The target was the riboflavin biosynthesis protein RibT from Fructilactobacillus.

Target sequence: MLYKYRPEHEKVILGILTLTRRTEQVHYLPEELAWYADSKKRALYLWKDQFDNWAGVIGVEVTHHCLLVRKIILTPDAETYFNVFRILDNIRELYPNQPVIGTLQNQEVITRWERTTNE

Starting minibinder: SLTDRERFKAAMREILSAHRENMEIGEHLDAETTVSYIQYVFRKHGVRLEDQQEALRKLAPYIGDPARPEELARAIEALVN

Predicted structure:
């Protein structure tokens, strides 16, 4: 389940980044949070797995022609295609009139999701 | 084949239209987003990988430059025609 980021969630994001050993992203987290907050086109979400654990951070940006998924970070225990596909289904429900587009780093999994769900 | 050429042209027309709309509203996409969007349109239209790679090679000099969006538009338009 996706939850829109709020300032009280900052420690949750920090915990997720630490578990995934993303030390550089921890260092720049304040700047990144400010960047997402600086535009109505950008949104940051937290994700709870099926066991009600905070297990993911998802960043998106709305453009005129697409919904760009800038970030999908899952904890090691939650990092599965099944969970990524559930997250992408939820993103599509939140942004139903926009094609979902990935970055170079995550486009492969988004393309696989497209093939699986559009068949 | 003619079908492959028709798919490529249709994809390029969609890309051109989207870029022109972005120019009209003043929206500027960075290079990564532009490439991802172009690749999405190519996948949607079933464009051959070889044609995708050639198009991206020709567009690469113009992608991601917010100061010169009309140069990208002209480069896309050349691939439509």
């Amino acid at each position: 389940m996706l939850y829109k980021y709020r300032p009280e969630h900052e420690k949750v994001i920090l915990g997720i980044l630490t578990l995934t050993r993303r030390t550089e992203q921890v260092h720049y987290l304040p700047e990144e949070l400010a960047w997402y907050a600086d535009s109505k086109k950008r949104a940051l979400y937290l994700w709870k797995d099926q066991f009600d654990n905070w297990a993911g951070v998802i960043g998106v940006e709305v453009t005129h022609h697409c919904l760009l998924v800038r970030k999908i970070i899952l904890t090691p225990d939650a990092e599965t295609y099944f969970n990524v596909f559930r997250i992408l289904d939820n993103i599509r429900e939140l942004y139903p009139n926009q094609p979902v587009i990935g970055t170079l780093q995550n486009q492969e999994v988004i393309t696989r999701w497209e093939r699986t769900t559009n068949e | 084949s003619l079908t492959d050429r028709e798919r490529f042209k249709a994809a390029m027309r969609e890309i051109l239209s989207a870029h022109r709309e972005n120019m009209e509203i003043g929206e500027h996409l960075d290079a990564e987003t532009t490439v991802s969007y172009i690749q999405y349109v190519f996948r949607k239209h079933g464009v051959r990988l070889e044609d995708q790679q050639e198009a991206l090679r020709k567009l690469a000099p113009y992608i991601g430059d917010p100061a010169r969006p009309e140069e990208l538009a002209r480069a896309i338009e050349a691939l439509v025609n």

All structures and binding outcomes described here were predicted by computer, not measured.

The first mutant carried leucine in place of Arg43, in the binder's second helix. Judged against the starting design, its predicted hold on the target was firmer. The arginine had rested against target Thr111 and formed a salt bridge with Glu114, whereas the leucine lay against target Gln107. Elsewhere, binder Glu32 and Thr33 gained a salt bridge and a hydrogen bond, respectively, to target Arg70, and binder Val35 met target Leu104. Binder Glu32 let go of that leucine, and binder Glu21 lost a hydrogen bond to target His64. The benefit may therefore have come from the wider rearrangement. This mutant became the working design.

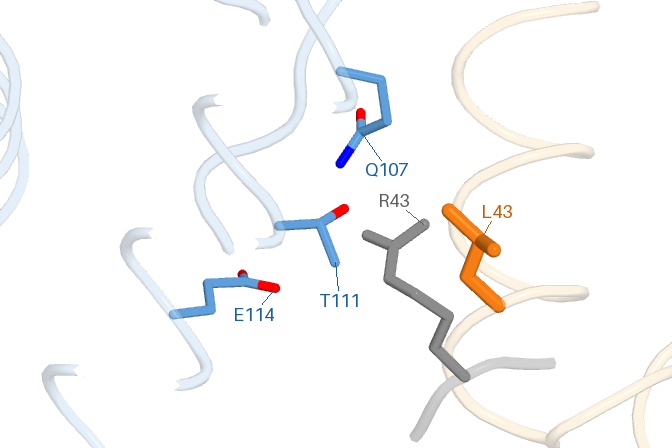
Leucine (orange) in place of Arg43 (gray), with target Gln107, Thr111 and Glu114 in blue. Each close-up shows one of several predicted models, with close polar atoms joined by dashes; the text goes by what most predictions agree on, which may be fewer bonds.

With alanine in place of Ser36, also in the second helix, the complex was predicted to be far less stable. The serine had only brushed target Leu68 and the loop from Ile101 to Leu104, and the mutant could not be placed reliably on the target. The hydroxyl may have mattered, though such light contacts did not explain so large a loss. Serine was kept.

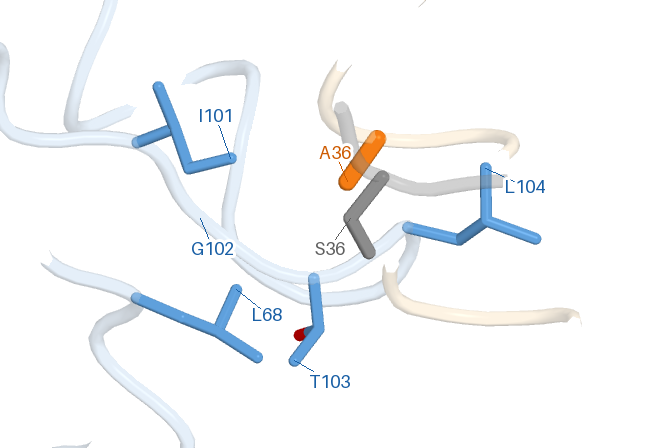
Alanine in place of Ser36, with target Leu68 and Ile101 through Leu104.

Predicted binding went down sharply with alanine in place of Asn22, in the binder's first helix. The asparagine had grazed target His64 and His65, and without it no dependable bound structure emerged. Its polar amide perhaps suited the histidines, but the contacts gave no firm explanation. The mutation was dropped.

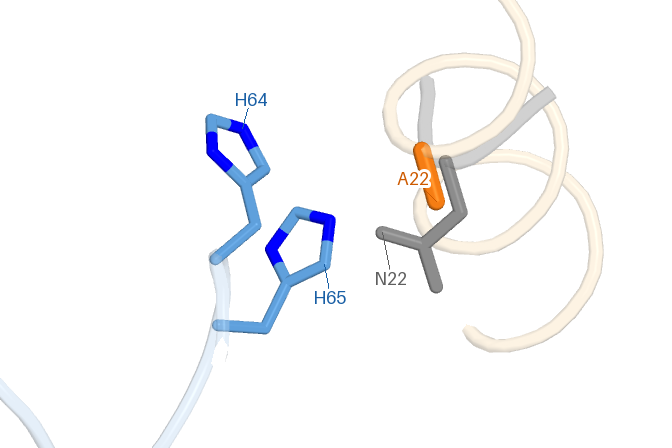
Alanine in place of Asn22, with target His64 and His65.

Arginine in place of Ile25, in the same helix, was computed to be about neutral. Both side chains leaned on target His64, suggesting that arginine's hydrocarbon stem could stand in for isoleucine. Binder Glu27 lost its contact with target Thr63 and its hydrogen bond to the His64 backbone, at no evident net cost. The working design retained isoleucine.

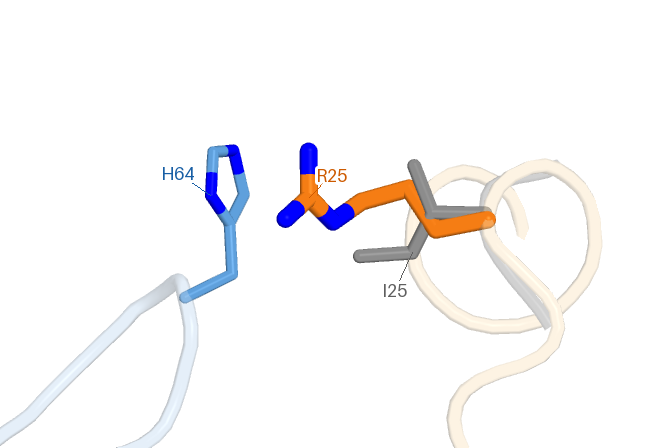
Arginine in place of Ile25, with target His64.

The prediction for aspartate in place of Glu21, in the first helix, was greatly reduced binding. The glutamate had lain against target His65; the mutant had no well-defined position on the target. Since aspartate keeps the charge but is one methylene shorter, reach probably mattered, and glutamate stayed.

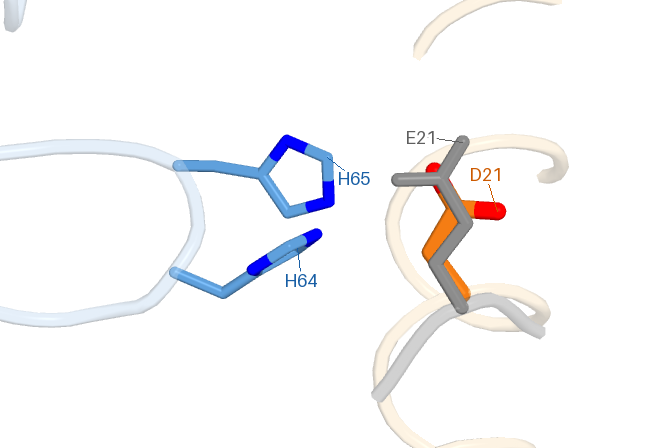
Aspartate in place of Glu21, with target His64 and His65.

With phenylalanine in place of Tyr40, in the second helix, modelled engagement with the target faded badly. The tyrosine had covered target Pro99 and Ile101, a nonpolar loop surface. Phenylalanine preserved the ring, yet gave no trustworthy complex and was set aside. This implied a role for the hydroxyl that the packing contacts did not reveal.

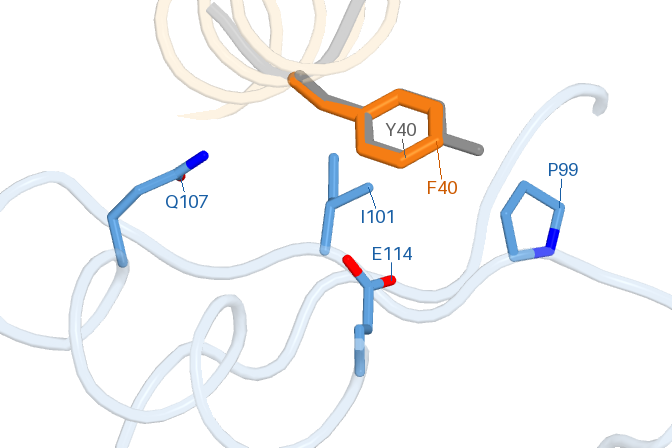
Phenylalanine in place of Tyr40, with target Pro99, Ile101, Gln107 and Glu114.

Compared with the working design, a mutant with asparagine in place of Tyr40 had a far looser predicted hold. Its placement was uncertain, but a short, polar amide presumably could not cover target Pro99 and Ile101 as the ring had. Tyrosine remained.

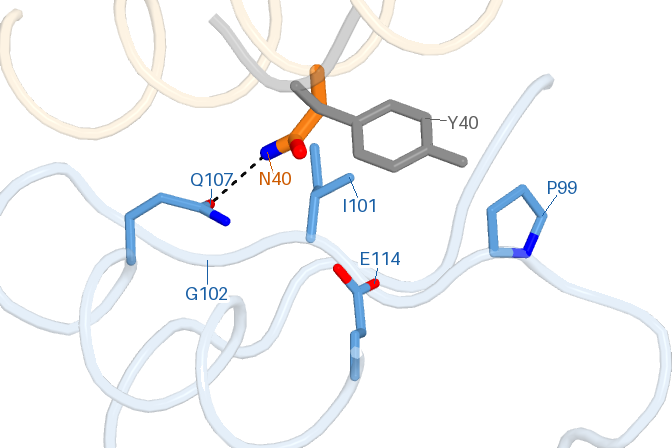
Asparagine in place of Tyr40, with target Pro99, Ile101, Gly102, Gln107 and Glu114.

Once the binder acquired proline in place of Leu29, in the loop between its first two helices, the complex was expected to be more stable. The leucine had touched target Thr63, while the proline made no lasting contact, and binder Glu27 also slipped off that threonine. The contacts thus did not explain the gain. Proline restricts the backbone and may have steadied the loop in a useful shape. It joined Leu43 in the working design.

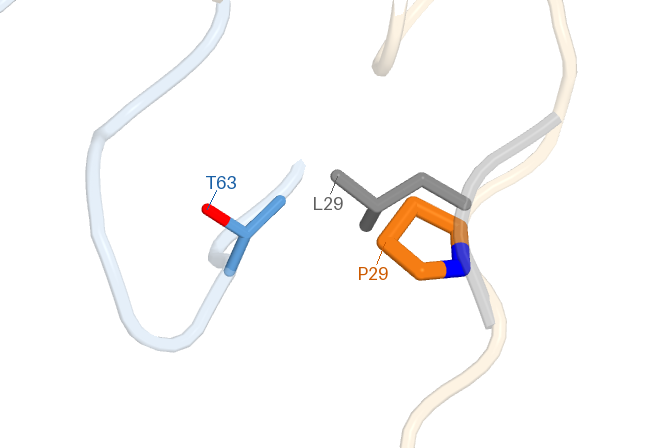
Proline in place of Leu29, with target Thr63.

With glycine in place of Ser36, computed binding fell steeply. The serine's glancing contacts shrank to just target Ile101 and Gly102, although binder Thr33 gained a contact with target Thr63. Glycine can loosen a helix, but helix-friendly alanine had also fared poorly, so the missing hydroxyl was the likelier common cause. Serine was again retained.

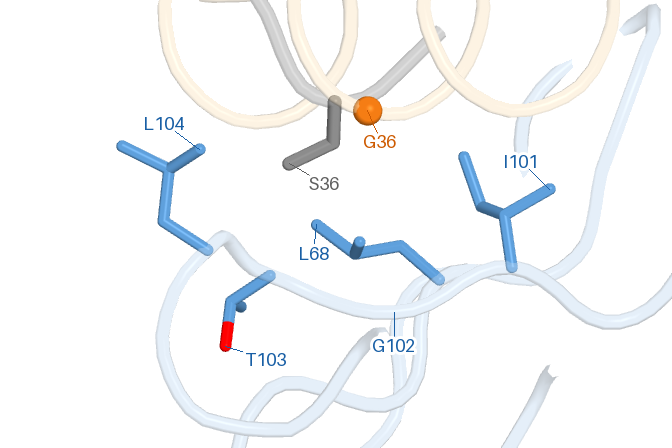
Glycine in place of Ser36, with target Leu68 and Ile101 through Leu104.

Asparagine in place of Glu21 was predicted to be highly detrimental. In the current working design, the glutamate lay against target His64 and His65 and again hydrogen-bonded to His64. Asparagine kept that bond and the His65 contact but no longer packed against His64. A close approach of like charges, binder Asp30 and target Glu61, also disappeared without rescuing the mutant. Lost length or charge may have been responsible, and the mutation was discarded.

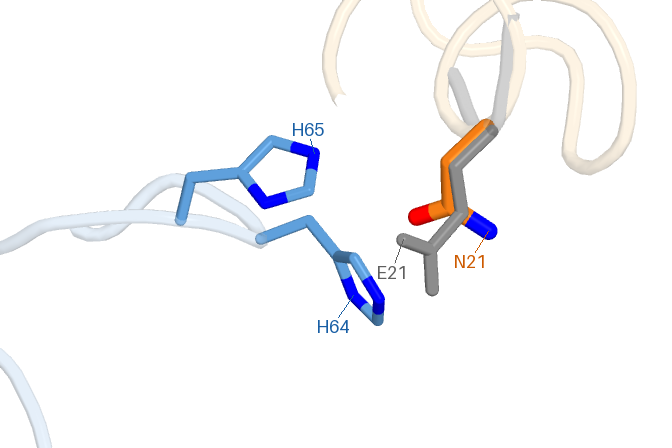
Asparagine in place of Glu21, with target His64 and His65.

The computed verdict on histidine in place of Glu32, in the second helix, was much weaker binding. The glutamate had paired with target Arg70 and rested on Thr103, and the mutant yielded no reliable complex. A largely neutral histidine probably could not replace the salt bridge, so glutamate was kept.

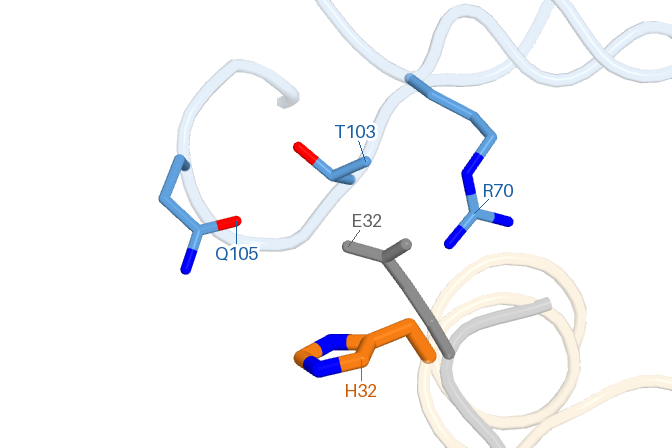
Histidine in place of Glu32, with target Arg70, Thr103 and Gln105.

Predicted engagement dropped markedly with arginine in place of Asn22. By this stage the asparagine formed a hydrogen bond to target His65, whereas the mutant found no convincing fit and was not adopted. Together with the alanine result, this suggested a need for a compact polar side chain.

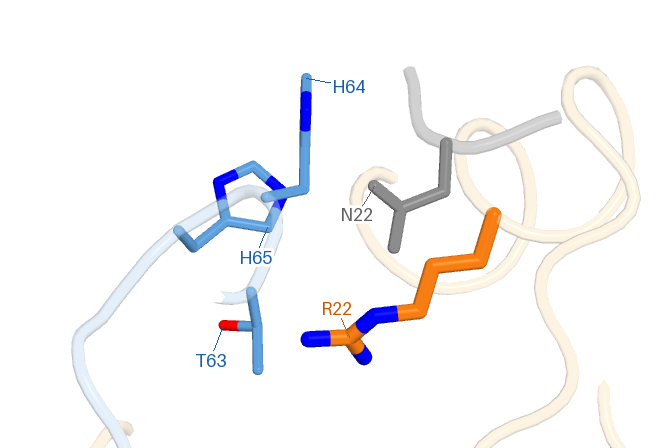
Arginine in place of Asn22, with target Thr63, His64 and His65.

Leucine in place of Glu21 gave a modelled hold far looser than that of the working design. No clear bound arrangement emerged, and leucine's side chain could not have supplied the hydrogen bond to target His64. Glutamate stayed, its combination of length and a charged tip apparently unmatched by aspartate, asparagine or leucine.

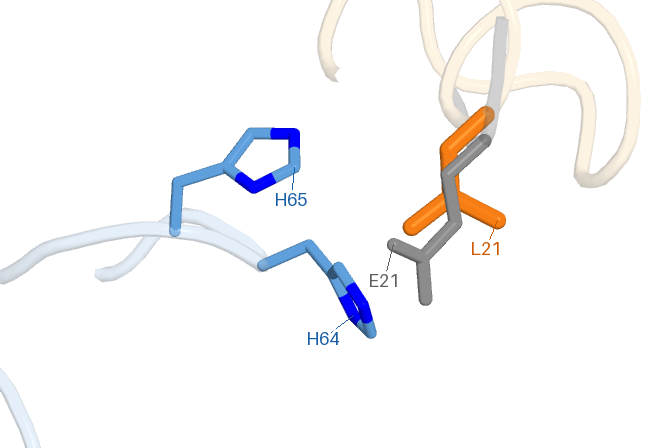
Leucine in place of Glu21, with target His64 and His65.

Given isoleucine in place of Thr33, in the second helix, the complex was predicted to be far more stable. The threonine had touched target Leu68 and hydrogen-bonded to Arg70. Isoleucine gave up that bond but nestled against Glu61, Thr63, Leu68 and Arg70 on the target's strands, while binder Glu27 regained contact with target Thr63. Even charged residues have nonpolar stems, and covering these along with the leucine probably outweighed the lost bond. The mutation entered the working design.

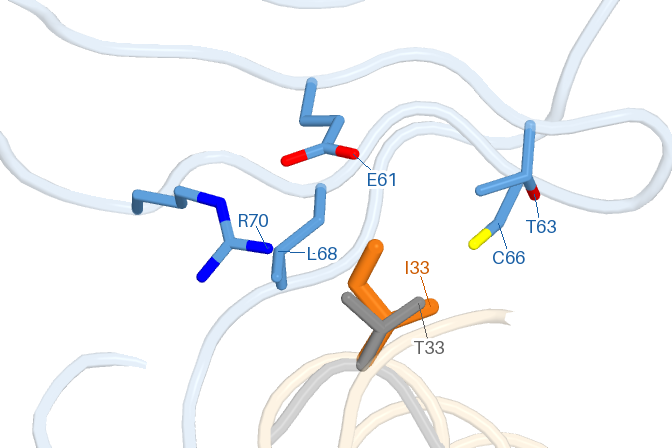
Isoleucine in place of Thr33, with target Glu61, Thr63, Cys66, Leu68 and Arg70.

With arginine in place of Ile33, expected binding went far down. The isoleucine had fitted against the target's strands, but the mutant could not be positioned with any certainty. A long, positive side chain may have crowded the site or repelled target Arg70, despite the nearby Glu61. Isoleucine remained.

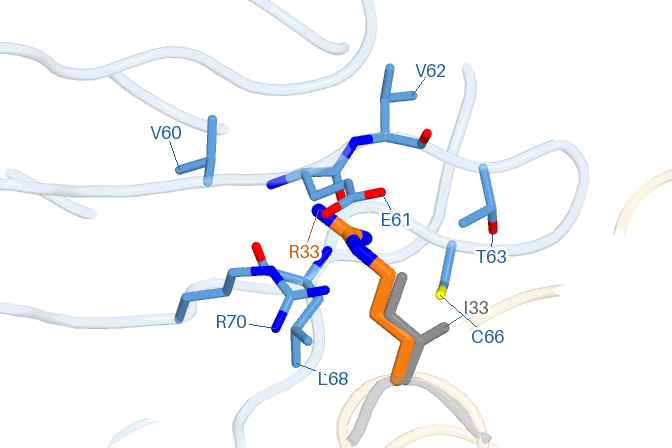
Arginine in place of Ile33, overlaid on the working design's pose, with target Val60 through Thr63, Cys66, Leu68 and Arg70.

Histidine in place of Tyr40 was computed to be detrimental. The smaller ring still met target Ile101 but lost Pro99, suggesting that it covered the nonpolar patch less fully. The working design kept tyrosine.

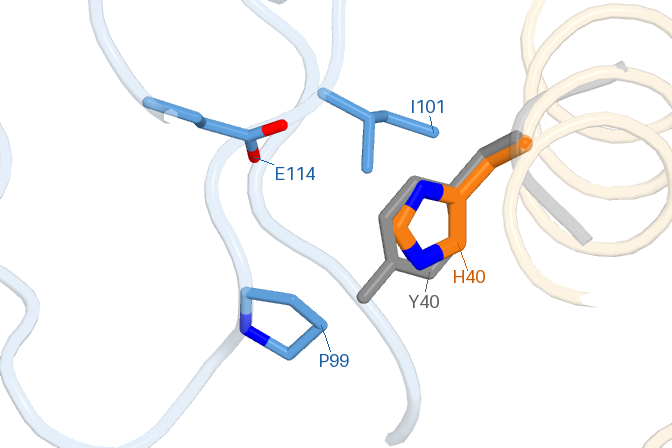
Histidine in place of Tyr40, with target Pro99, Ile101 and Glu114.

The best design overall combined leucine in place of Arg43, proline in place of Leu29 and isoleucine in place of Thr33. Its predicted binding was far better than that of the starting design, and its interface was modelled with confidence.

Final sequence: SLTDRERFKAAMREILSAHRENMEIGEHPDAEITVSYIQYVFLKHGVRLEDQQEALRKLAPYIGDPARPEELARAIEALVN

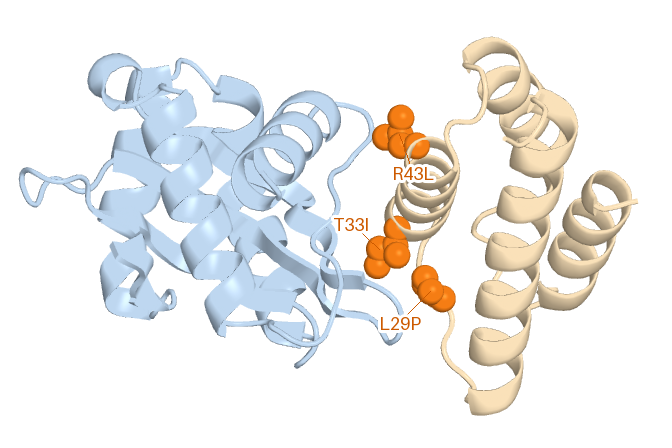
The final complex, with the target pale blue, the binder pale orange and the mutated side chains as orange spheres.

Against this target, the predictions favored a branched hydrophobic side chain at binder position 33, lying across target Glu61, Thr63, Leu68 and Arg70, with binder Glu32 alongside to pair with that arginine. Target His64 and His65 were best served by a long acidic residue at binder position 21 and a compact amide at 22, and target Pro99 and Ile101 by tyrosine at binder position 40. The predictions also preferred Ser36, Leu43 and Pro29 in the binder, for less certain reasons, while position 25 tolerated isoleucine or arginine. They argued against shortening Glu21, removing the charge at 21 or 32, putting alanine at 22 or arginine at 22 or 33, and giving up the hydroxyl of Ser36 or Tyr40, however conservative the exchange appeared.